The starting design was a 94-residue minibinder that lay with its first helix, the loop after it and part of its second helix against a DUF2285 domain-containing protein from Mesorhizobium.

Target sequence: MPNKASAVSTHVPWSGHLTAYDREHQPIFLMLLQAWFEEAGVEEMAEILGIDPWEEPVRARDAVRSHLDRLVWQLLTTGLFKD

Starting binder sequence: NPLNLSPVQRALLRLMIAFVVLLPELGLFSAFNDEDPDDPPEIAAAKRQARRIKREFKRRAKAIIDDNDSDETIERKLDELEEEMEEALAELRN

Structure prediction before any mutation:
Amino acid sequence: MPNKASAVSTHVPWSGHLTAYDREHQPIFLMLLQAWFEEAGVEEMAEILGIDPWEEPVRARDAVRSHLDRLVWQLLTTGLFKD
Amino acid sequence: NPLNLSPVQRALLRLMIAFVVLLPELGLFSAFNDEDPDDPPEIAAAKRQARRIKREFKRRAKAIIDDNDSDETIERKLDELEEEMEEALAELRN
Repeated sequence: MPNKASAVSTHVPWSGHLTAYDREHQPIFLMLLQAWFEEAGVEEMAEILGIDPWEEPVRARDAVRSHLDRLVWQLLTTGLFKD
Repeated sequence: NPLNLSPVQRALLRLMIAFVVLLPELGLFSAFNDEDPDDPPEIAAAKRQARRIKREFKRRAKAIIDDNDSDETIERKLDELEEEMEEALAELRN
């Protein structure tokens, strides 16, 4: 249960280094990776973030993009999820 | 703890990561998994091919995991599959 879903930002705090936000939300970022890989739509990914895509379609899209962009940065830069 | 994964789960995670990180390098990443009407036709075609590659390698990964092999053998086969997928994606550079 993502009890942190209500705490997600629409725009991920950006930094050139890992942040507390990155570490605190690791499970959500992993769920997004799997959902994106499984070809989930923006609605399903927004629901992973705890955002209702029908009530807040713009915020949902912005948050999904922001988190996926941050996830790609995490994967390219830090090796955070590598063995 | 999301980092407490079995060796097979870690191999599958590596495959997904490899797919995701190559797309920005090739200019083919799309956050929404949908067509972008502003893409040039060449880019749109390459994105469609990347999606076909993703689907092929998802099917092959599932088959490997569902086999009655040991976890060690499944892990090795997933690692080999990852290398093949990276090669297939690299061919999209043209």

The binder's first helix presented hydrophobic side chains to the target's Leu30, Leu33, Trp36, Phe37, Leu75, Leu76 and Phe81. From the following loop, Phe32 rested among target Val42, Arg61, Val64 and Arg65, while the second helix offered basic residues to target Glu38 and Glu39. Every structure and every effect on binding described here was computed, not measured. Each mutant was built on the incumbent, the best design up to that point.

Introducing Pro2→Ser, Ala31→Pro and Lys58→Arg was predicted to raise binding, and this mutant became the incumbent. Ser2 made no steady contact. Where Ala31 had only grazed the target, Pro31 lay against its Leu68 and made a backbone hydrogen bond to its Trp36, perhaps helped by a stiffer loop. Arg58 still leaned on target Phe37 and Glu38, but traded the lysine's salt bridge for hydrogen bonds to their backbone. No single mutation could be credited.

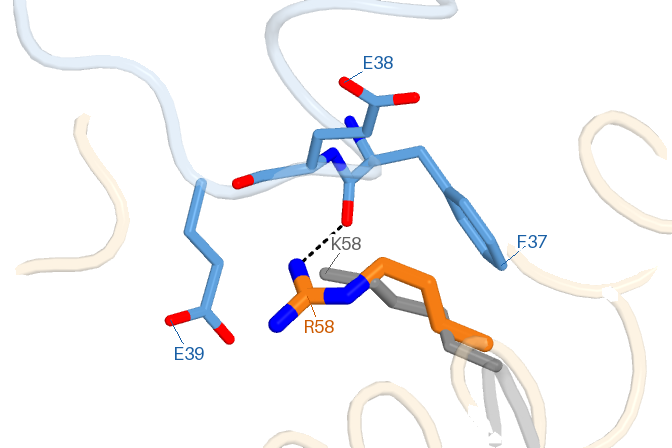
Lys58→Arg beside target Phe37, Glu38 and Glu39, with the old side chain gray, the new one orange and the target's residues blue. Dashes in these pictures mark polar contacts in a single prediction; the text counts only contacts that most of the models share.

Relative to the incumbent, Val21→Leu with Asn33→Ser weakened the modelled association. Leu21 met the same target residues as the valine, Leu75 and Leu76, but the shorter Ser33 lost the asparagine's contact with target Trp36. The first helix also lost packing against target Leu33 and Phe37, so either mutation may have disturbed the fit.

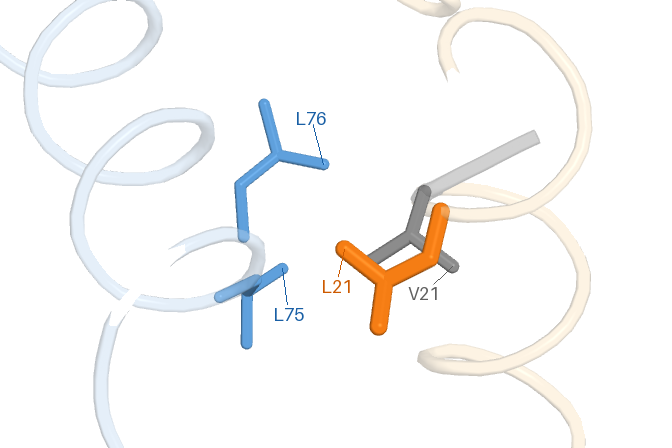
Val21→Leu beside target Leu75 and Leu76.

With Asn1→Leu, the predicted verdict was no change, and the incumbent stayed. The asparagine had merely brushed target Arg23 and Gln26, and the leucine found no steady partner. A greasy side chain on a loose terminus apparently had nothing to bury itself against.

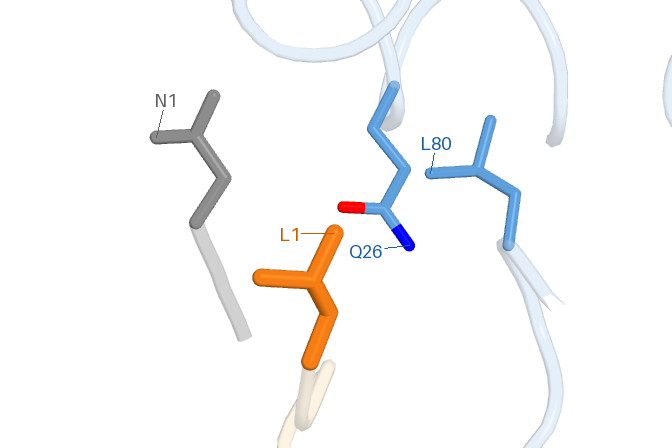
Asn1→Leu near target Gln26 and Leu80, with the old binder laid onto the new pose.

Introducing Asn1→Pro was expected to leave binding about intact. The proline only grazed target Asp83, replacing one marginal contact with another, and it was not kept.

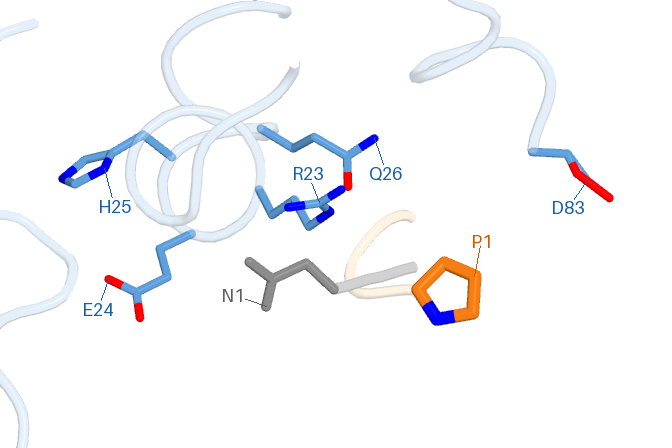
Asn1→Pro near target Arg23, Glu24, His25, Gln26 and Asp83.

Relative to the incumbent, Asn1→Leu, Val21→Ala and Ile53→Val together weakened the computed association. The first had been neutral alone, and position 53 had no steady target contact before or after. The likeliest cause was therefore Ala21, which hardly reached target Leu76, whereas the valine had nestled against both Leu75 and Leu76. An effect of Val53 on the binder's own fold could not be excluded.

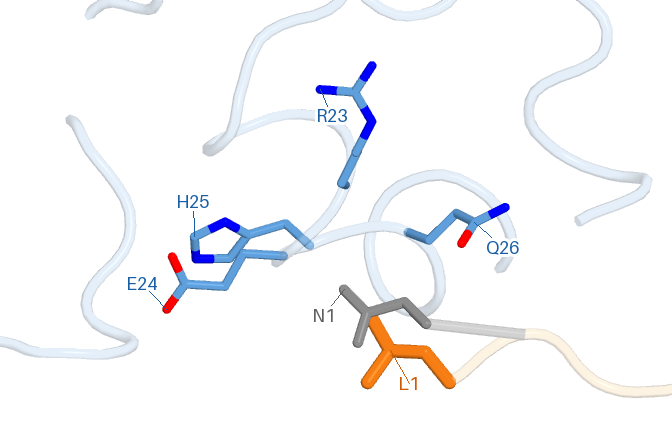
Asn1→Leu near target Arg23, Glu24, His25 and Gln26.

With Arg58→Trp, the predicted verdict was improvement, and the mutant became the incumbent. The tryptophan gave up the arginine's hydrogen bonds to the target backbone, but kept the packing on target Phe37 and Glu38, extended it to Gln34 and hydrogen-bonded to Glu38. Its broad ring probably covered more of this surface. A positive charge was evidently not required here, even beside a glutamate.

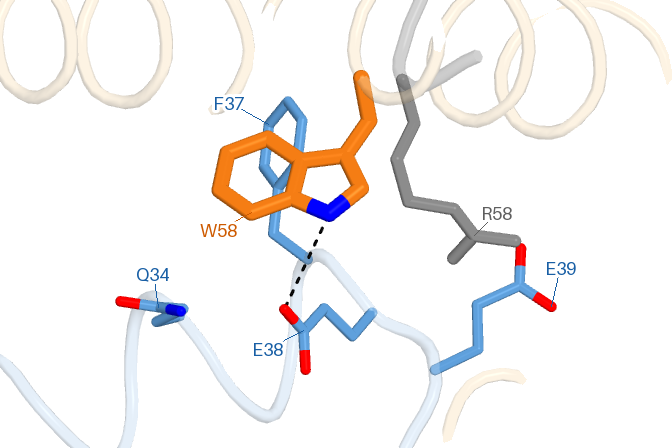
Arg58→Trp beside target Gln34, Phe37, Glu38 and Glu39.

Introducing Ile74→Lys was predicted to leave binding much as it was, so it was not adopted. Neither side chain, on the binder's third helix, made steady contact with the target. Contacts shifted elsewhere, with binder Lys62 gaining a salt bridge to target Glu38 and binder Val21 losing target Leu75, but with no evident net effect.

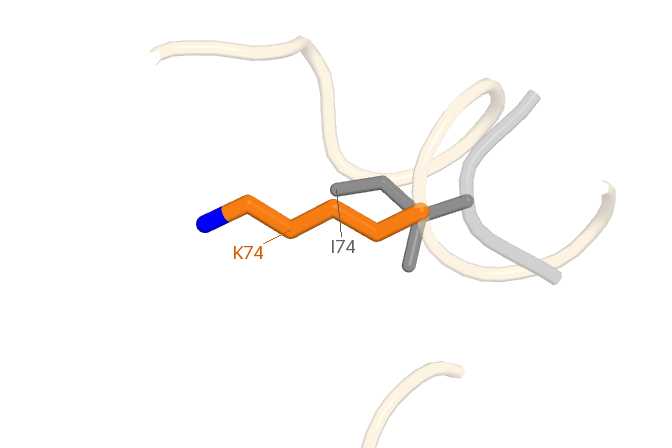
Ile74→Lys, with no target residue close enough to be drawn.

Relative to the incumbent, Leu3→Ile with Leu15→Met weakened the predicted association. Leu3, in the binder's opening loop, had touched target Gln26, Pro27 and Phe81. The isoleucine, which branches closer to the backbone, kept the first two but exchanged Phe81 for Leu30. Met15 lost the leucine's faint contact with target Phe37. The loss of Phe81 was a plausible cause, though not an isolated one.

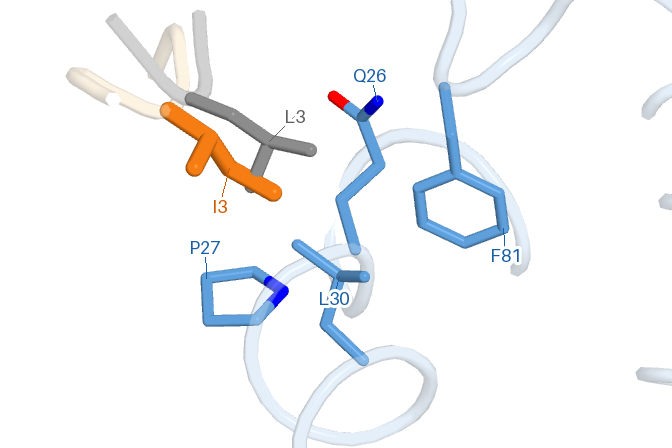
Leu3→Ile beside target Gln26, Pro27, Leu30 and Phe81.

With Leu13→Val, the computed verdict was impairment. From the first helix, the leucine had spanned target Leu30 and Phe81, whereas the shorter valine reached only Leu30. Because this mutation came alone, it gave firmer support to the inference that covering Phe81 mattered, although binder Pro24 also slipped off target Val72.

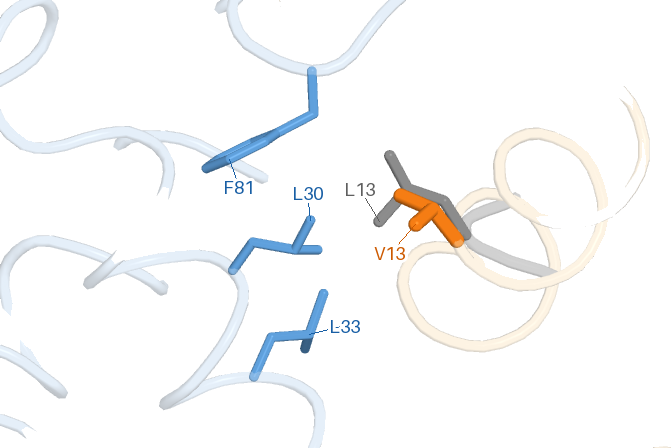
Leu13→Val beside target Leu30, Leu33 and Phe81.

Introducing Phe19→Ala and Trp58→Arg was predicted to raise binding, and the pair entered the incumbent. Ala19, though much smaller, still touched target Trp36 and Phe37. Arg58 lay on target Phe37 and Glu38, without the tryptophan's Gln34 contact or hydrogen bond. Meanwhile binder Val20 regained target Leu33, and binder Asn33 regained a hydrogen bond to the backbone of target Ala40.

Since tryptophan had beaten arginine while Phe19 was present, the smaller residue at 19 may have let the helix settle better, or the two positions may have been coupled. Ala19 was not tested with Trp58.

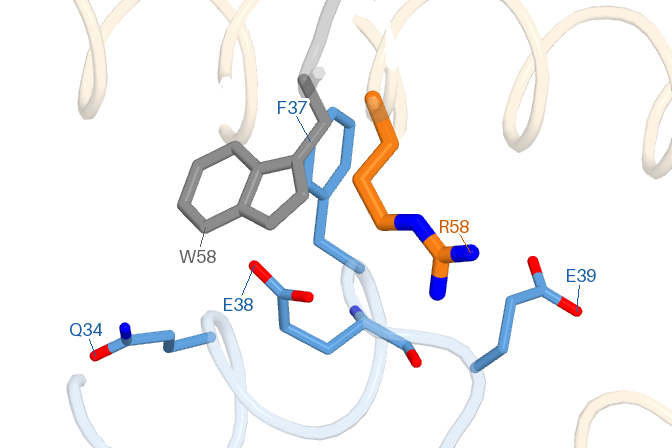
Trp58→Arg beside target Gln34, Phe37, Glu38 and Glu39.

Relative to the incumbent, Leu3→Phe with Arg51→Lys greatly weakened the modelled association. Leu3 had been lying on target Leu30 and Phe81, while Phe3 met Gln26, Pro27 and Leu30, so Phe81 was again relinquished. Lys51 lost only a glancing contact with target Glu39. Binder Leu15, Pro24 and Ser30 lost contacts too, suggesting a wider disturbance than either local change explained.

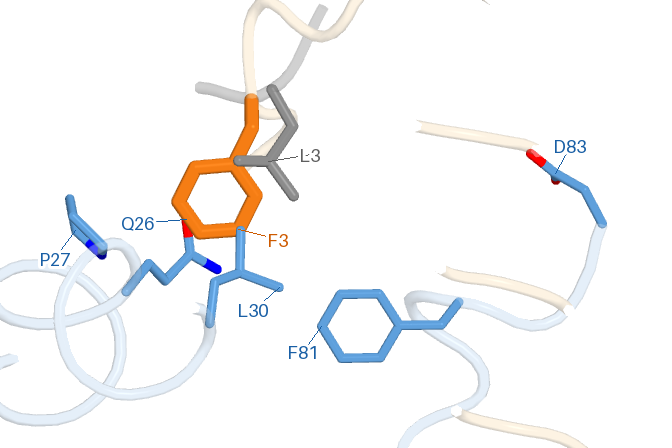
Leu3→Phe beside target Gln26, Pro27, Leu30, Phe81 and Asp83.

With Met16→Tyr and Asn33→Val, the predicted verdict was severe impairment. The binder could no longer be placed reliably, so the new contacts were unknown. The flexible Met16 had fitted against target Leu33, Gln34 and Phe37, where a rigid ring might not fit. Binder Asn33 had hydrogen-bonded to the backbone of target Trp36 and Ala40, which a valine side chain cannot do. Either mutation could have been responsible.

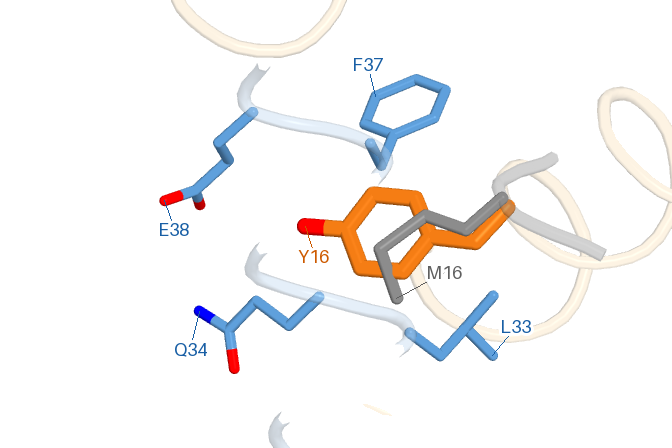
Met16→Tyr beside target Leu33, Gln34, Phe37 and Glu38.

Introducing Leu5→Phe, Ile17→Leu and Lys54→Phe was expected to lower binding sharply. Again no trustworthy arrangement of the complex emerged. Leu5 had lacked a steady partner, and Ile17 had rested on target Leu75. Lys54 had run along target Trp36, Phe37 and Glu39, with a hydrogen bond to the Trp36 backbone and a salt bridge to Glu39. Phenylalanine could make neither bond and added bulk, but the cause could not be assigned.

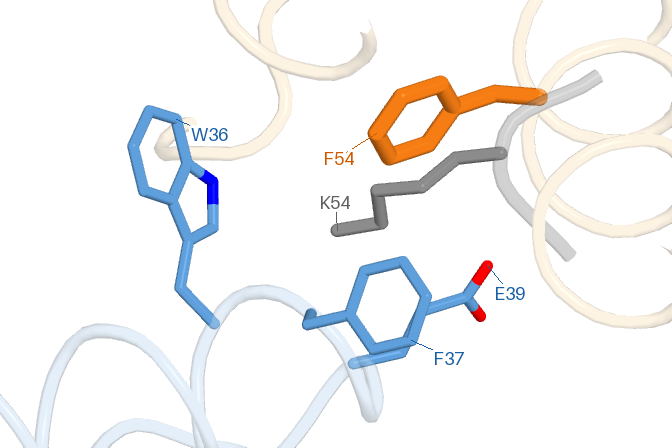
Lys54→Phe beside target Trp36, Phe37 and Glu39.

Relative to the incumbent, Pro24→Val with Lys54→Ile strengthened the predicted association, and both were carried forward. Pro24 had touched target Val72, and Val24 reached Leu76 as well. Valine also restores the backbone amide hydrogen that proline lacks, which may have steadied the first helix. Ile54 kept only the contact with target Phe37. The lysine's polar bonds were thus dispensable in this setting, so their loss alone was an unlikely explanation for the outcome of the Phe54 mutant.

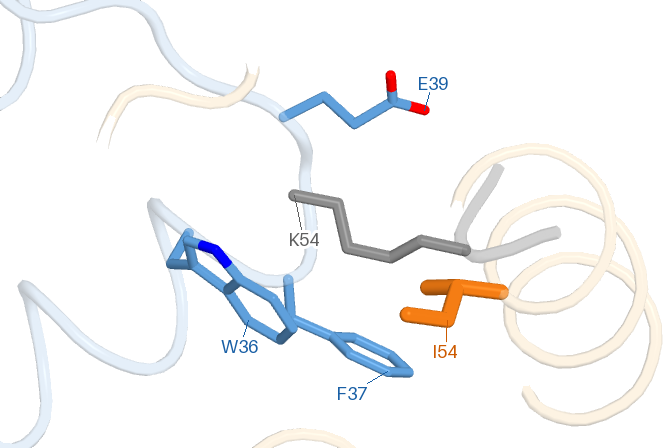
Lys54→Ile beside target Trp36, Phe37 and Glu39.

With Ser2→Ala, the computed verdict was essentially no change, and the incumbent stood. The serine had scarcely met target Gln26, and the alanine made no steady contact. Like its neighbor at position 1, this residue seemed to contribute little.

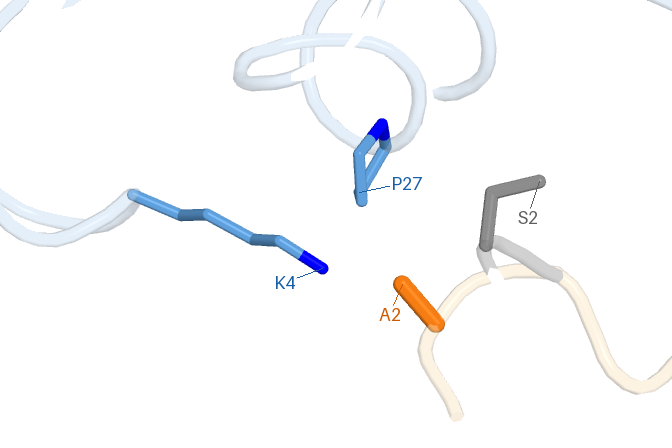
Ser2→Ala near target Lys4 and Pro27, with the old binder laid onto the new pose.

Introducing Arg14→Phe, Ile17→Val and Pro31→Tyr was predicted to lower binding. Phe14 only skimmed target Lys82, where the arginine had made no steady contact, and Val17 retained target Leu75. Tyr31 kept the proline's contacts with target Arg65 and Leu68 and added a hydrogen bond to Asp69. However, binder Phe32 lost target Arg61 and Arg65, and binder Asn33 lost its hydrogen bond to the Trp36 backbone. The tyrosine may have won its own bond at the expense of the surrounding loop.

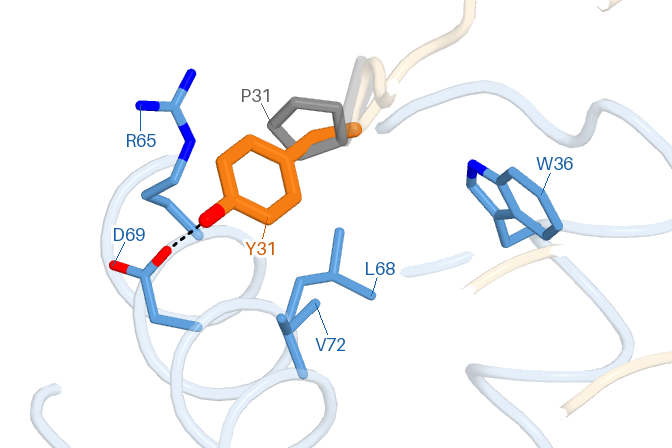
Pro31→Tyr beside target Trp36, Arg65, Leu68, Asp69 and Val72.

The best design overall was therefore the mutant that added Val24 and Ile54. It differed from the start by Pro2→Ser, Phe19→Ala, Pro24→Val, Ala31→Pro, Lys54→Ile and Lys58→Arg. Its predicted binding was far better than the starting design's, and its interface was modelled with confidence.

Final binder sequence: NSLNLSPVQRALLRLMIAAVVLLVELGLFSPFNDEDPDDPPEIAAAKRQARRIIREFRRRAKAIIDDNDSDETIERKLDELEEEMEEALAELRN

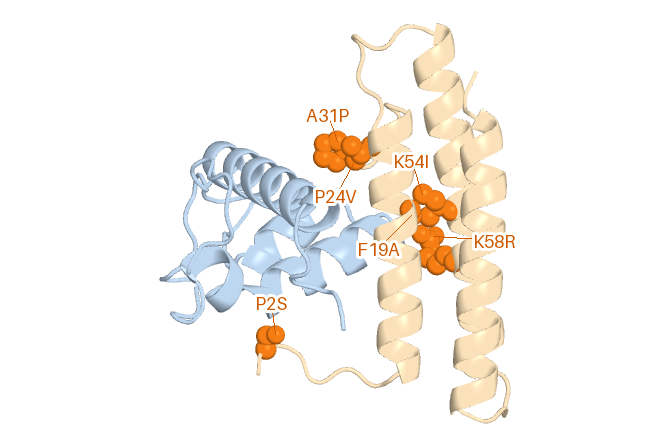
The whole final complex, with the target pale blue, the binder pale orange and the side chains that differ from the start as orange spheres.

For this target, the predictions favored a closely fitted hydrophobic first helix. Binder Met16 covered target Leu33, Gln34 and Phe37, a small Ala19 sufficed beside Trp36, and Ile17, Val20, Val21 and Val24 met the patch formed by target Val72, Leu75 and Leu76. Leucine was preferred at binder positions 3 and 13, probably for its reach to target Phe81, although only Leu3 showed that contact in the final model.

In the loop, the favored arrangement had Pro31 and Phe32 against target Arg65 and Leu68, with Ser30 and Asn33 hydrogen-bonding to target Trp36. On the second helix, an aliphatic residue served at 54, and a large residue able to cover target Phe37 and Glu38 suited 58. The final design's Arg55, Arg58 and Lys62 supplied salt bridges to the target's Glu38 and Glu39.

The predictions argued against shortening Leu13 and, less directly because other mutations came along, against replacing Leu3, Val21 or Asn33 or placing aromatic rings at 16, 31 or 54. The changes tried alone at positions 1, 2 and 74 offered no predicted gain.